User: The target is a DUF2007 domain-containing protein from a Gemmatimonadota bacterium.

Target sequence: MANTRIVAHFPNRHEGELAKGFLARAEIDAALLADDAGGAEAGLTFVNPARLMVREEDEARARAVLTDAGYESELVSSTGP

Starting antibody Fv, numbered sequentially along each chain: VH: QVQLVQSGAEVKKPGSSVKVSCKASGGTSNGFKISWVRQAPGQGLEWMGWIALFTGRTNYAQKFQGRVIITADESSNTAYMELNSLKSEDTAVYYCAKTTVLPASSRSSGVFSVLGIWGQGTMVTVSS VL: DIVLTQTPLSLPVSLGDQASISCRSSQSLLDSDGVNLLHWYLQKPGQSPKLLIYKASNLASGVPDRFSGSGSGTDFTLKISRVEAEDLGVYFCSQSLQSSPRTFGAGTKLELK

Computed backbone of the complex, before any changes:
Amino acid sequence: MANTRIVAHFPNRHEGELAKGFLARAEIDAALLADDAGGAEAGLTFVNPARLMVREEDEARARAVLTDAGYESELVSSTGP
Amino acid sequence: QVQLVQSGAEVKKPGSSVKVSCKASGGTSNGFKISWVRQAPGQGLEWMGWIALFTGRTNYAQKFQGRVIITADESSNTAYMELNSLKSEDTAVYYCAKTTVLPASSRSSGVFSVLGIWGQGTMVTVSS
Amino acid sequence: DIVLTQTPLSLPVSLGDQASISCRSSQSLLDSDGVNLLHWYLQKPGQSPKLLIYKASNLASGVPDRFSGSGSGTDFTLKISRVEAEDLGVYFCSQSLQSSPRTFGAGTKLELK
């Protein structure tokens, strides 16, 4: 995939997998990235534990699906084209 | 396609509670969100809150927080709205409506939502 | 809360008249992408409200083209080029920029003289 967008943040993998399931039912390819502590750069602040990502072309549809499922509070602002 | 059928009219005394049901039939889509809106006689529309049937998540209008409980039974595709501590001012027709959420445009990250399918309404009369 | 003010509250007409209904918002209803999140509903006598116009100017499915919507930001208008008997009822504008609470105008009753 050439371009991806983070559409939502979740406090844990379980919540992220549930939301990803709604995207899958809508036939939207999604990936859940859980950022573990101890990456290559020591001292970096841990970012959100689970980030839900979709293809750029699916971003609007994904936001609509997640909003319809009740996840609007987990959505993150779009900052790119 | 999708139809929303509500429970029948109710007459209640002040201080009591009412629970109105809203059953979805004709198939349900992913994420299925139901809003509750009321209309006092001769008055406008007042949004009360919503529930997402399949996640159980809710959102309540501040005015009704603490008095309204919106629940769902996913196995029967039914949403419920319970309003407690009824007063004469709560006399109204109570509607359920399916919220439809779509992209705001084909190339936008924004969404919009409308109340696309409405139940027939349930008259609740609060009188002594 | 976003307050929507409709004028007039009552609009008596004869069949075949043009009709114009105004909705003014207490704040802009443009989203970050410039889309107006203002919608119109019609409640015919004895019926539930039904979606008529979405995003200010888009007709919902099955709505005749004698209906049109216009406006942007804070000022919106619904027009009917020739009123028919089936158009009688109460027209509500509504905004979806804030989802909690979703708010409605007080309504405009379109009725026969």

Model: All structures and outcomes here are computed predictions, and none is confirmed by experiment.

User: The first mutant is heavy V111K. The valine, in CDR-H3, rests against target Arg63 and Ala64. What does lysine do there?

Model: It scores far below the starting design, which remains the baseline. No reliable pose emerges, so its contacts are unknown. A long, positive side chain probably fits poorly against the helix beside the target's own positive Arg63.

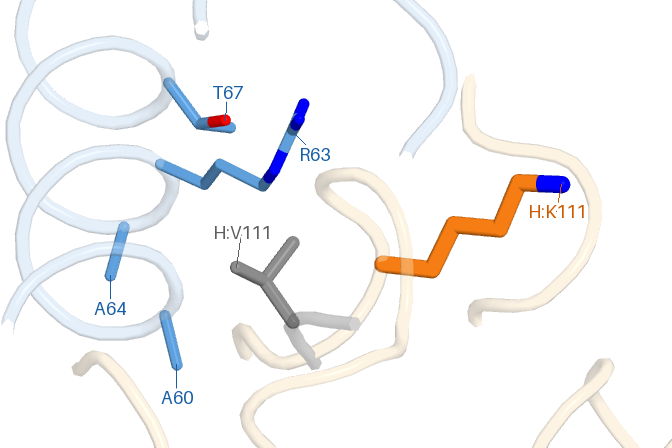
Heavy V111K is overlaid on the baseline pose, with the old side chain gray, the new one orange, and target Ala60, Arg63, Ala64 and Thr67 blue. Only one of the repeated predictions is pictured each time, with dashes for its possible hydrogen bonds; a bond that most other predictions lack is treated as absent in the text.

User: In CDR-H1, heavy Asn30 touches target Phe22 and Arg25 and hydrogen-bonds to the Phe22 backbone. How does N30K fare?

Model: It is a poorer predicted binder. The lysine finds no lasting partner, perhaps repelled by target Arg25. Heavy Ser109 gains contacts, but heavy Lys33 loses its hydrogen bond to target Thr67, and heavy Val101 and Pro103 lose some packing.

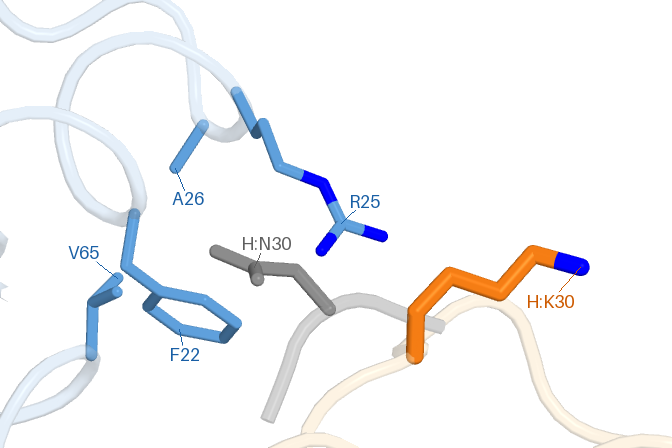
Heavy N30K is shown with target Phe22, Arg25, Ala26 and Val65.

User: What about heavy L102K, where the CDR-H3 leucine only grazes target Ala64?

Model: The mutant scores about level with the baseline and is not kept. Lysine grazes the same alanine, which suggests this side chain contributes little, although heavy Ala52 loses contact with target Ala69.

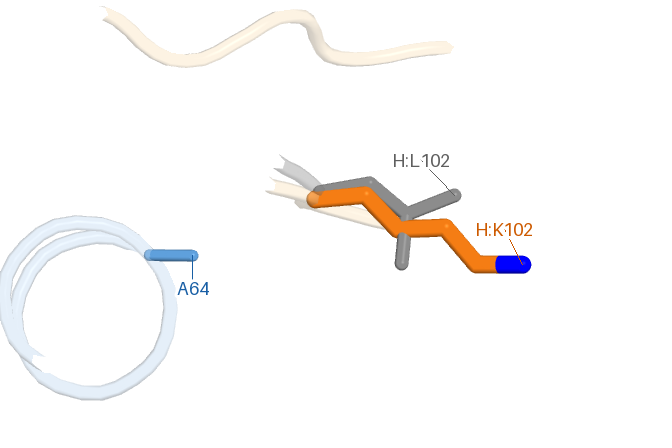
Heavy L102K appears beside target Ala64.

User: Heavy N30I again replaces the asparagine lying against target Phe22 and Arg25. What happens?

Model: This scores below the baseline. Isoleucine keeps contact with target Arg25 but loses Phe22. Its side chain cannot hydrogen-bond, and the bond missing from both mutants at this position may explain their results.

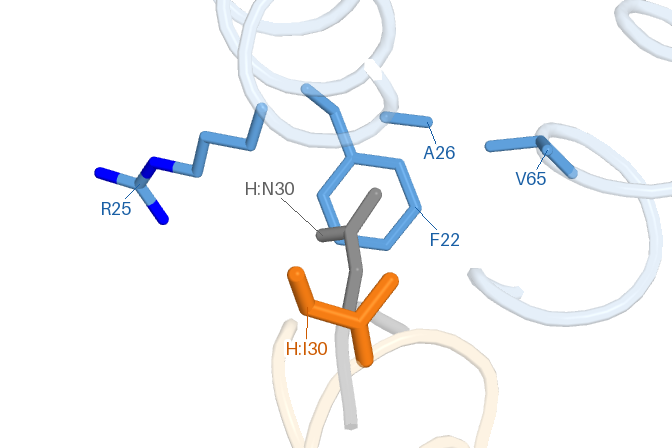
Heavy N30I is drawn near target Phe22, Arg25, Ala26 and Val65.

User: Next door, heavy Gly31 brushes target Phe22, Asp68 and Ala69. What does G31S give?

Model: It gives a poorer predicted binder. Serine brushes only target Asp68, while heavy Asn30 loses its hydrogen bond to target Phe22 and its contact with Arg25. Glycine may allow a loop shape that larger residues disturb.

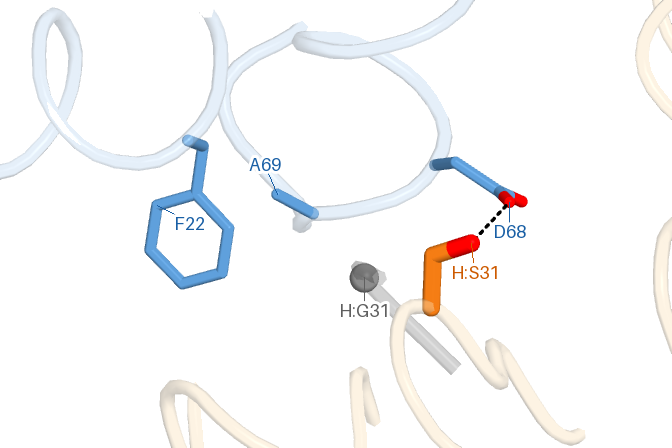
Heavy G31S is shown with target Phe22, Asp68 and Ala69.

User: In CDR-H2, heavy Phe54 lies against target Phe22. How does F54Y compare?

Model: It scores above the baseline and is carried forward. Tyrosine preserves the aromatic contact, and heavy Pro103 now also meets target Arg61. The added hydroxyl has no evident partner, so the contacts do not fully explain the gain.

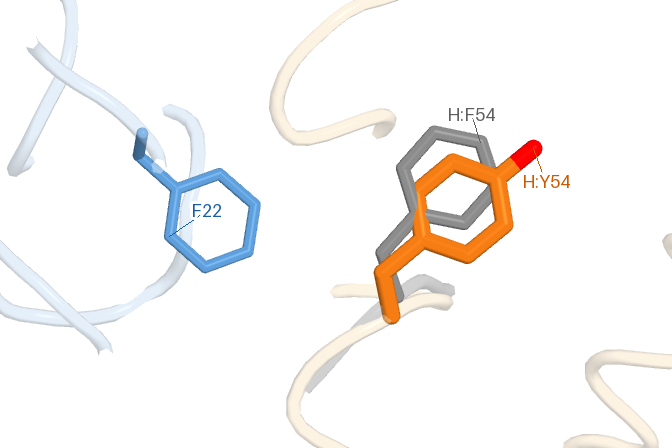
Heavy F54Y appears beside target Phe22.

User: Heavy Val101, in CDR-H3, sits against target Ala64, Thr67 and Asp68. What comes of V101T?

Model: This is a better predicted binder, so the baseline now carries heavy F54Y/V101T. Threonine still meets target Ala64 and Thr67, and it hydrogen-bonds to Asp68 through both side chain and backbone. Offering that acid a hydroxyl while keeping valine's shape probably outweighs the lost contact between heavy Pro103 and target Ala64.

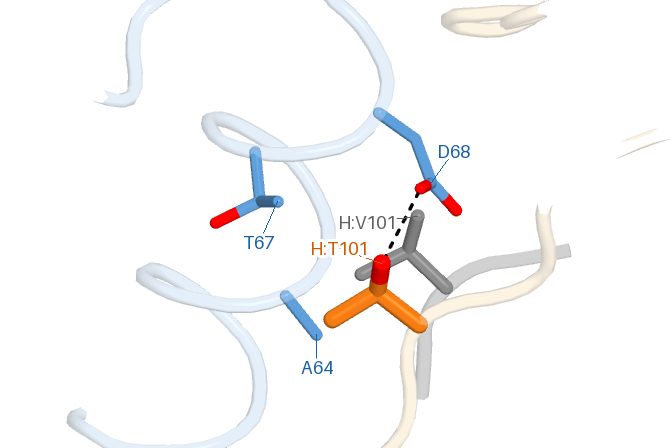
Heavy V101T is shown with target Ala64, Thr67 and Asp68.

User: And heavy S113E, at a CDR-H3 serine in faint contact with target Thr67?

Model: That one scores below the baseline. Glutamate settles against target Thr67, and heavy Trp50 picks up target Glu72. However, the new negative charge also lies near that same acid, and repulsion likely outweighs the extra packing.

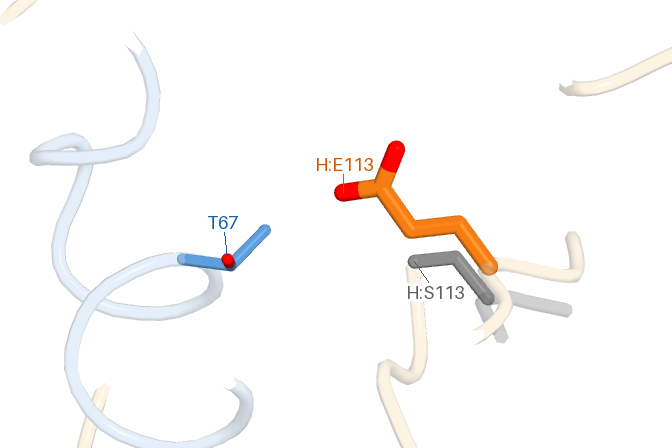
Heavy S113E is drawn next to target Thr67.

User: Heavy L102N puts asparagine where leucine skims target Ala64. Does it matter?

Model: Predicted binding is essentially unchanged, and leucine stays. Asparagine skims the alanine too. Together with the lysine result, this points to a tolerant position at the edge of the interface.

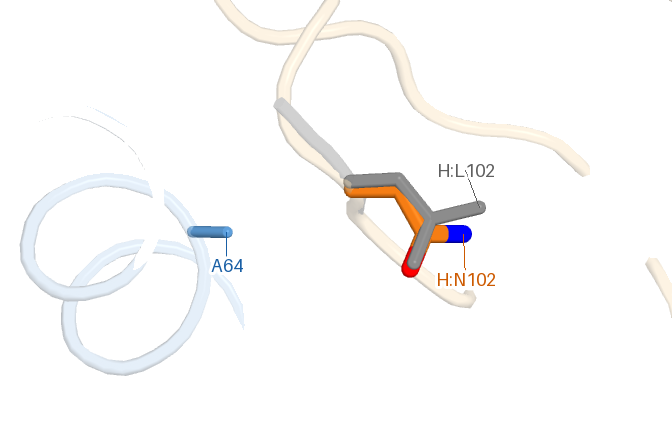
Heavy L102N is shown beside target Ala64.

User: Heavy Arg107, also in CDR-H3, has no consistent contact with the target. What does R107G do?

Model: It scores on a par with the baseline and is not adopted. Glycine has no partner either, so the arginine appears dispensable for this interface.

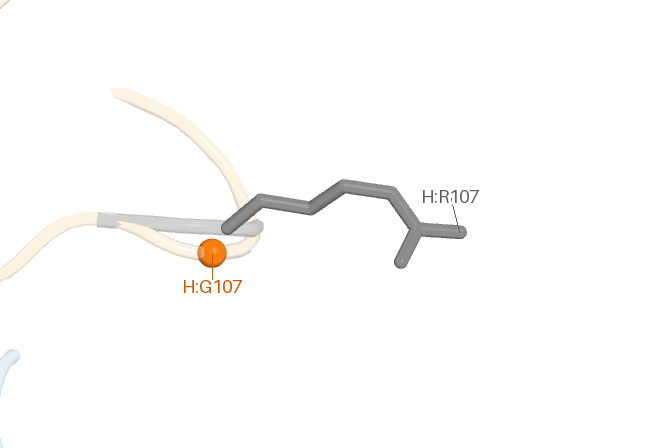
Heavy R107G is shown with no target residue near enough to draw.

User: In CDR-H1, heavy Lys33 forms a salt bridge with target Glu72, hydrogen-bonds to the Thr67 backbone and touches Asp68. What about K33Y?

Model: The mutant is a far poorer predicted binder, and it cannot be placed on the target with confidence. Tyrosine cannot supply the salt bridge, and its rigid ring probably cannot follow lysine's path to the backbone.

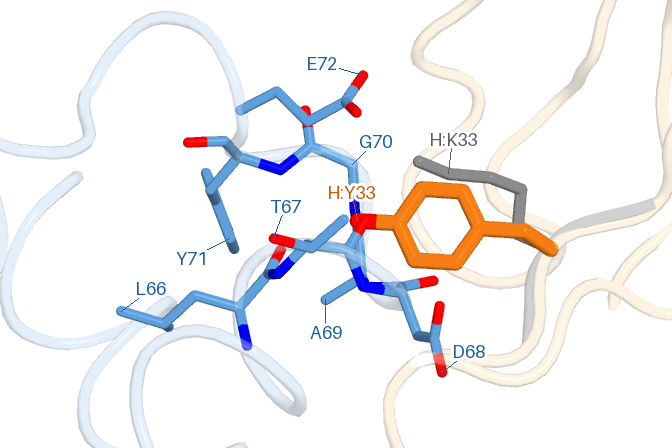
Heavy K33Y is overlaid on the baseline pose beside target Leu66 through Glu72.

User: Heavy Arg57, in CDR-H2, lies along target Gly70 and Tyr71, bonds to the Gly70 backbone and pairs with Glu74. How does R57G turn out?

Model: It scores far below the baseline. Glycine holds none of those contacts, and heavy Ala52 also parts from target Ala69. Losing packing, a hydrogen bond and a salt bridge together likely explains why this arginine matters when heavy Arg107 does not.

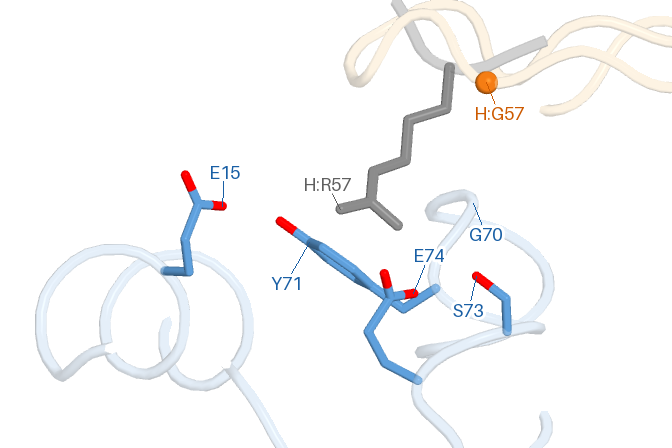
Heavy R57G is drawn with target Glu15, Gly70, Tyr71, Ser73 and Glu74.

User: What happens with heavy T99Y, where the CDR-H3 threonine just reaches target Asp68?

Model: The result is a poorer predicted binder. Tyrosine makes the same marginal contact, while heavy Ala52 and Pro103 lose target Ala69 and Arg61, respectively. Its bulk may shift the surrounding loops.

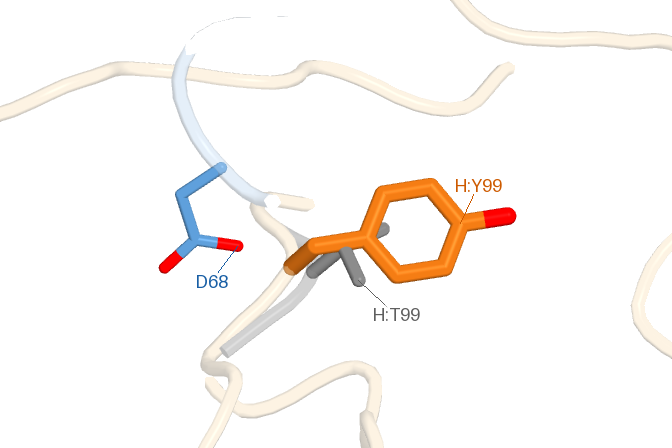
Heavy T99Y appears near target Asp68.

User: Heavy Ser109, in CDR-H3, touches target Glu59 and hydrogen-bonds to Ser78. What is the effect of S109G?

Model: It roughly ties with the baseline, so serine stays. Glycine gives up both contacts, but its backbone bonds to target Arg63. Heavy Asn30 and Trp50 also pick up target Arg25 and Glu72, respectively, so gains and losses may cancel.

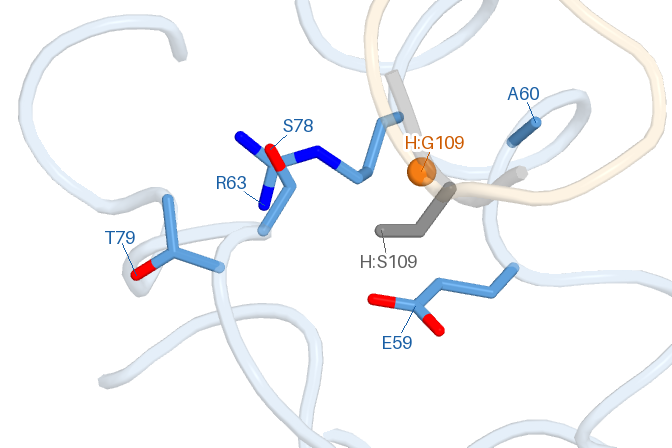
Heavy S109G is shown with target Glu59, Ala60, Arg63, Ser78 and Thr79.

User: Heavy V111Y returns to the valine against target Arg63 and Ala64. How does an aromatic residue do?

Model: It scores below the baseline. Tyrosine trades those partners for target Thr67 and Leu75, and heavy Trp50 gains target Glu72. Given the lysine result, this spot on the helix seems to suit a compact nonpolar side chain.

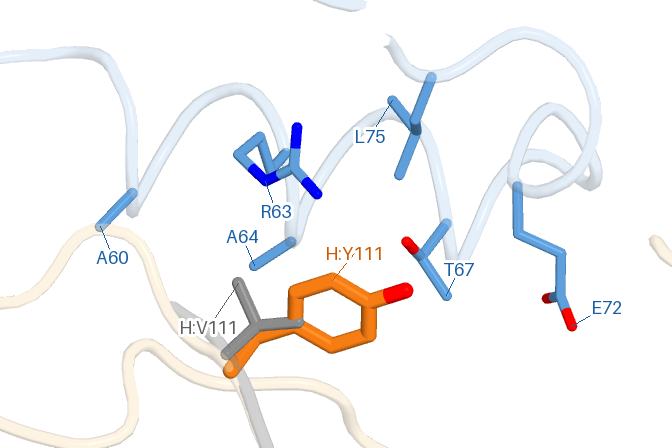
Heavy V111Y is drawn with target Arg63, Ala64, Thr67 and Leu75 among its neighbours.

User: In CDR-H2, heavy Thr55 nestles among target Phe22, Ala69 and Tyr71 and bonds to the Ala69 backbone. What does T55R bring?

Model: It makes a poorer predicted binder. Arginine keeps target Tyr71, bonds to the Gly70 backbone and forms a salt bridge with Glu74, but abandons Phe22 and Ala69. Heavy Trp50 and Arg57 gain other contacts yet stop packing against target Gly70, and heavy Ala52 loses target Ala69. The new salt bridge apparently cannot repay the loop's lost close fit.

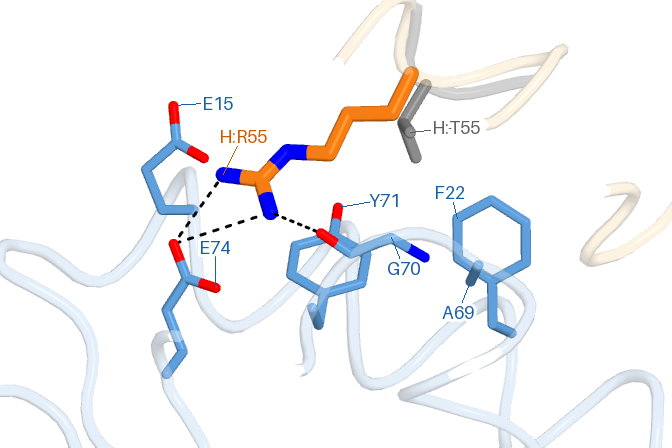
Heavy T55R is shown with target Glu15, Phe22, Ala69, Gly70, Tyr71 and Glu74.

User: And heavy G31W, at the glycine lightly touching target Phe22, Asp68 and Ala69?

Model: This mutant scores below the baseline. Despite its size, tryptophan makes no stable contact with the target. As with serine, the loop may need glycine's small size or backbone freedom.

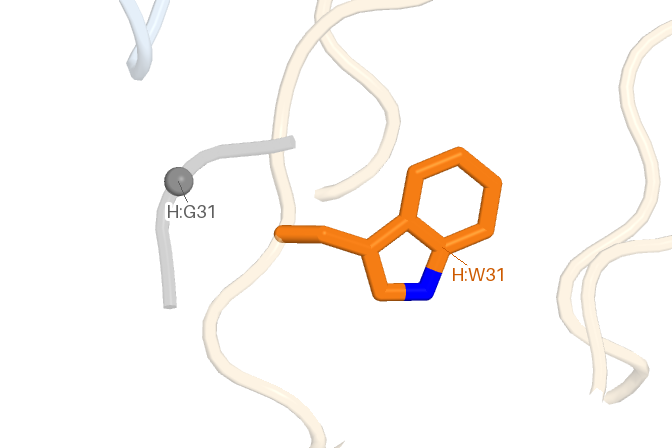
Heavy G31W is shown with the earlier binder overlaid on the new pose and no target residue near enough to draw.

User: Which design comes out best overall?

Model: Heavy F54Y/V101T does. With these two substitutions it scores far above the start, and its predicted interface is moderately confident.

Final sequence: VH: QVQLVQSGAEVKKPGSSVKVSCKASGGTSNGFKISWVRQAPGQGLEWMGWIALYTGRTNYAQKFQGRVIITADESSNTAYMELNSLKSEDTAVYYCAKTTTLPASSRSSGVFSVLGIWGQGTMVTVSS VL: DIVLTQTPLSLPVSLGDQASISCRSSQSLLDSDGVNLLHWYLQKPGQSPKLLIYKASNLASGVPDRFSGSGSGTDFTLKISRVEAEDLGVYFCSQSLQSSPRTFGAGTKLELK

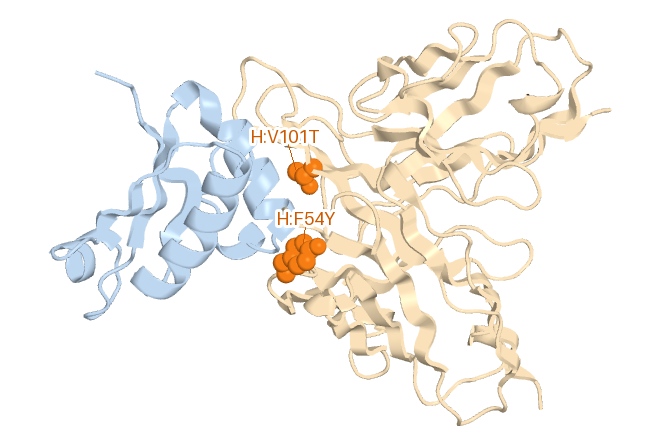
The whole complex shows the target in pale blue, the binder in pale orange and the heavy F54Y/V101T side chains as orange spheres.

User: What does this target want from a binder?

Model: The predictions favor heavy-chain loops that give the target's acids well-placed partners. Heavy Lys33 and Arg57 supply long, positive side chains for target Glu72 and Glu74, and heavy Thr101 offers a small hydrogen-bond donor to target Asp68. Close packing completes the site, with aromatic heavy Tyr54 against target Phe22, small heavy Thr55 at target Ala69, and compact heavy Val111 beside target Arg63 and Ala64.

They also favor keeping heavy Gly31 and probably Asn30, while heavy positions 102, 107 and 109 tolerate the substitutions tried. They disfavor removing either salt bridge, placing an acid near target Glu72, and adding bulk at heavy positions 31, 55, 99 or 111, even where the larger side chain makes new contacts.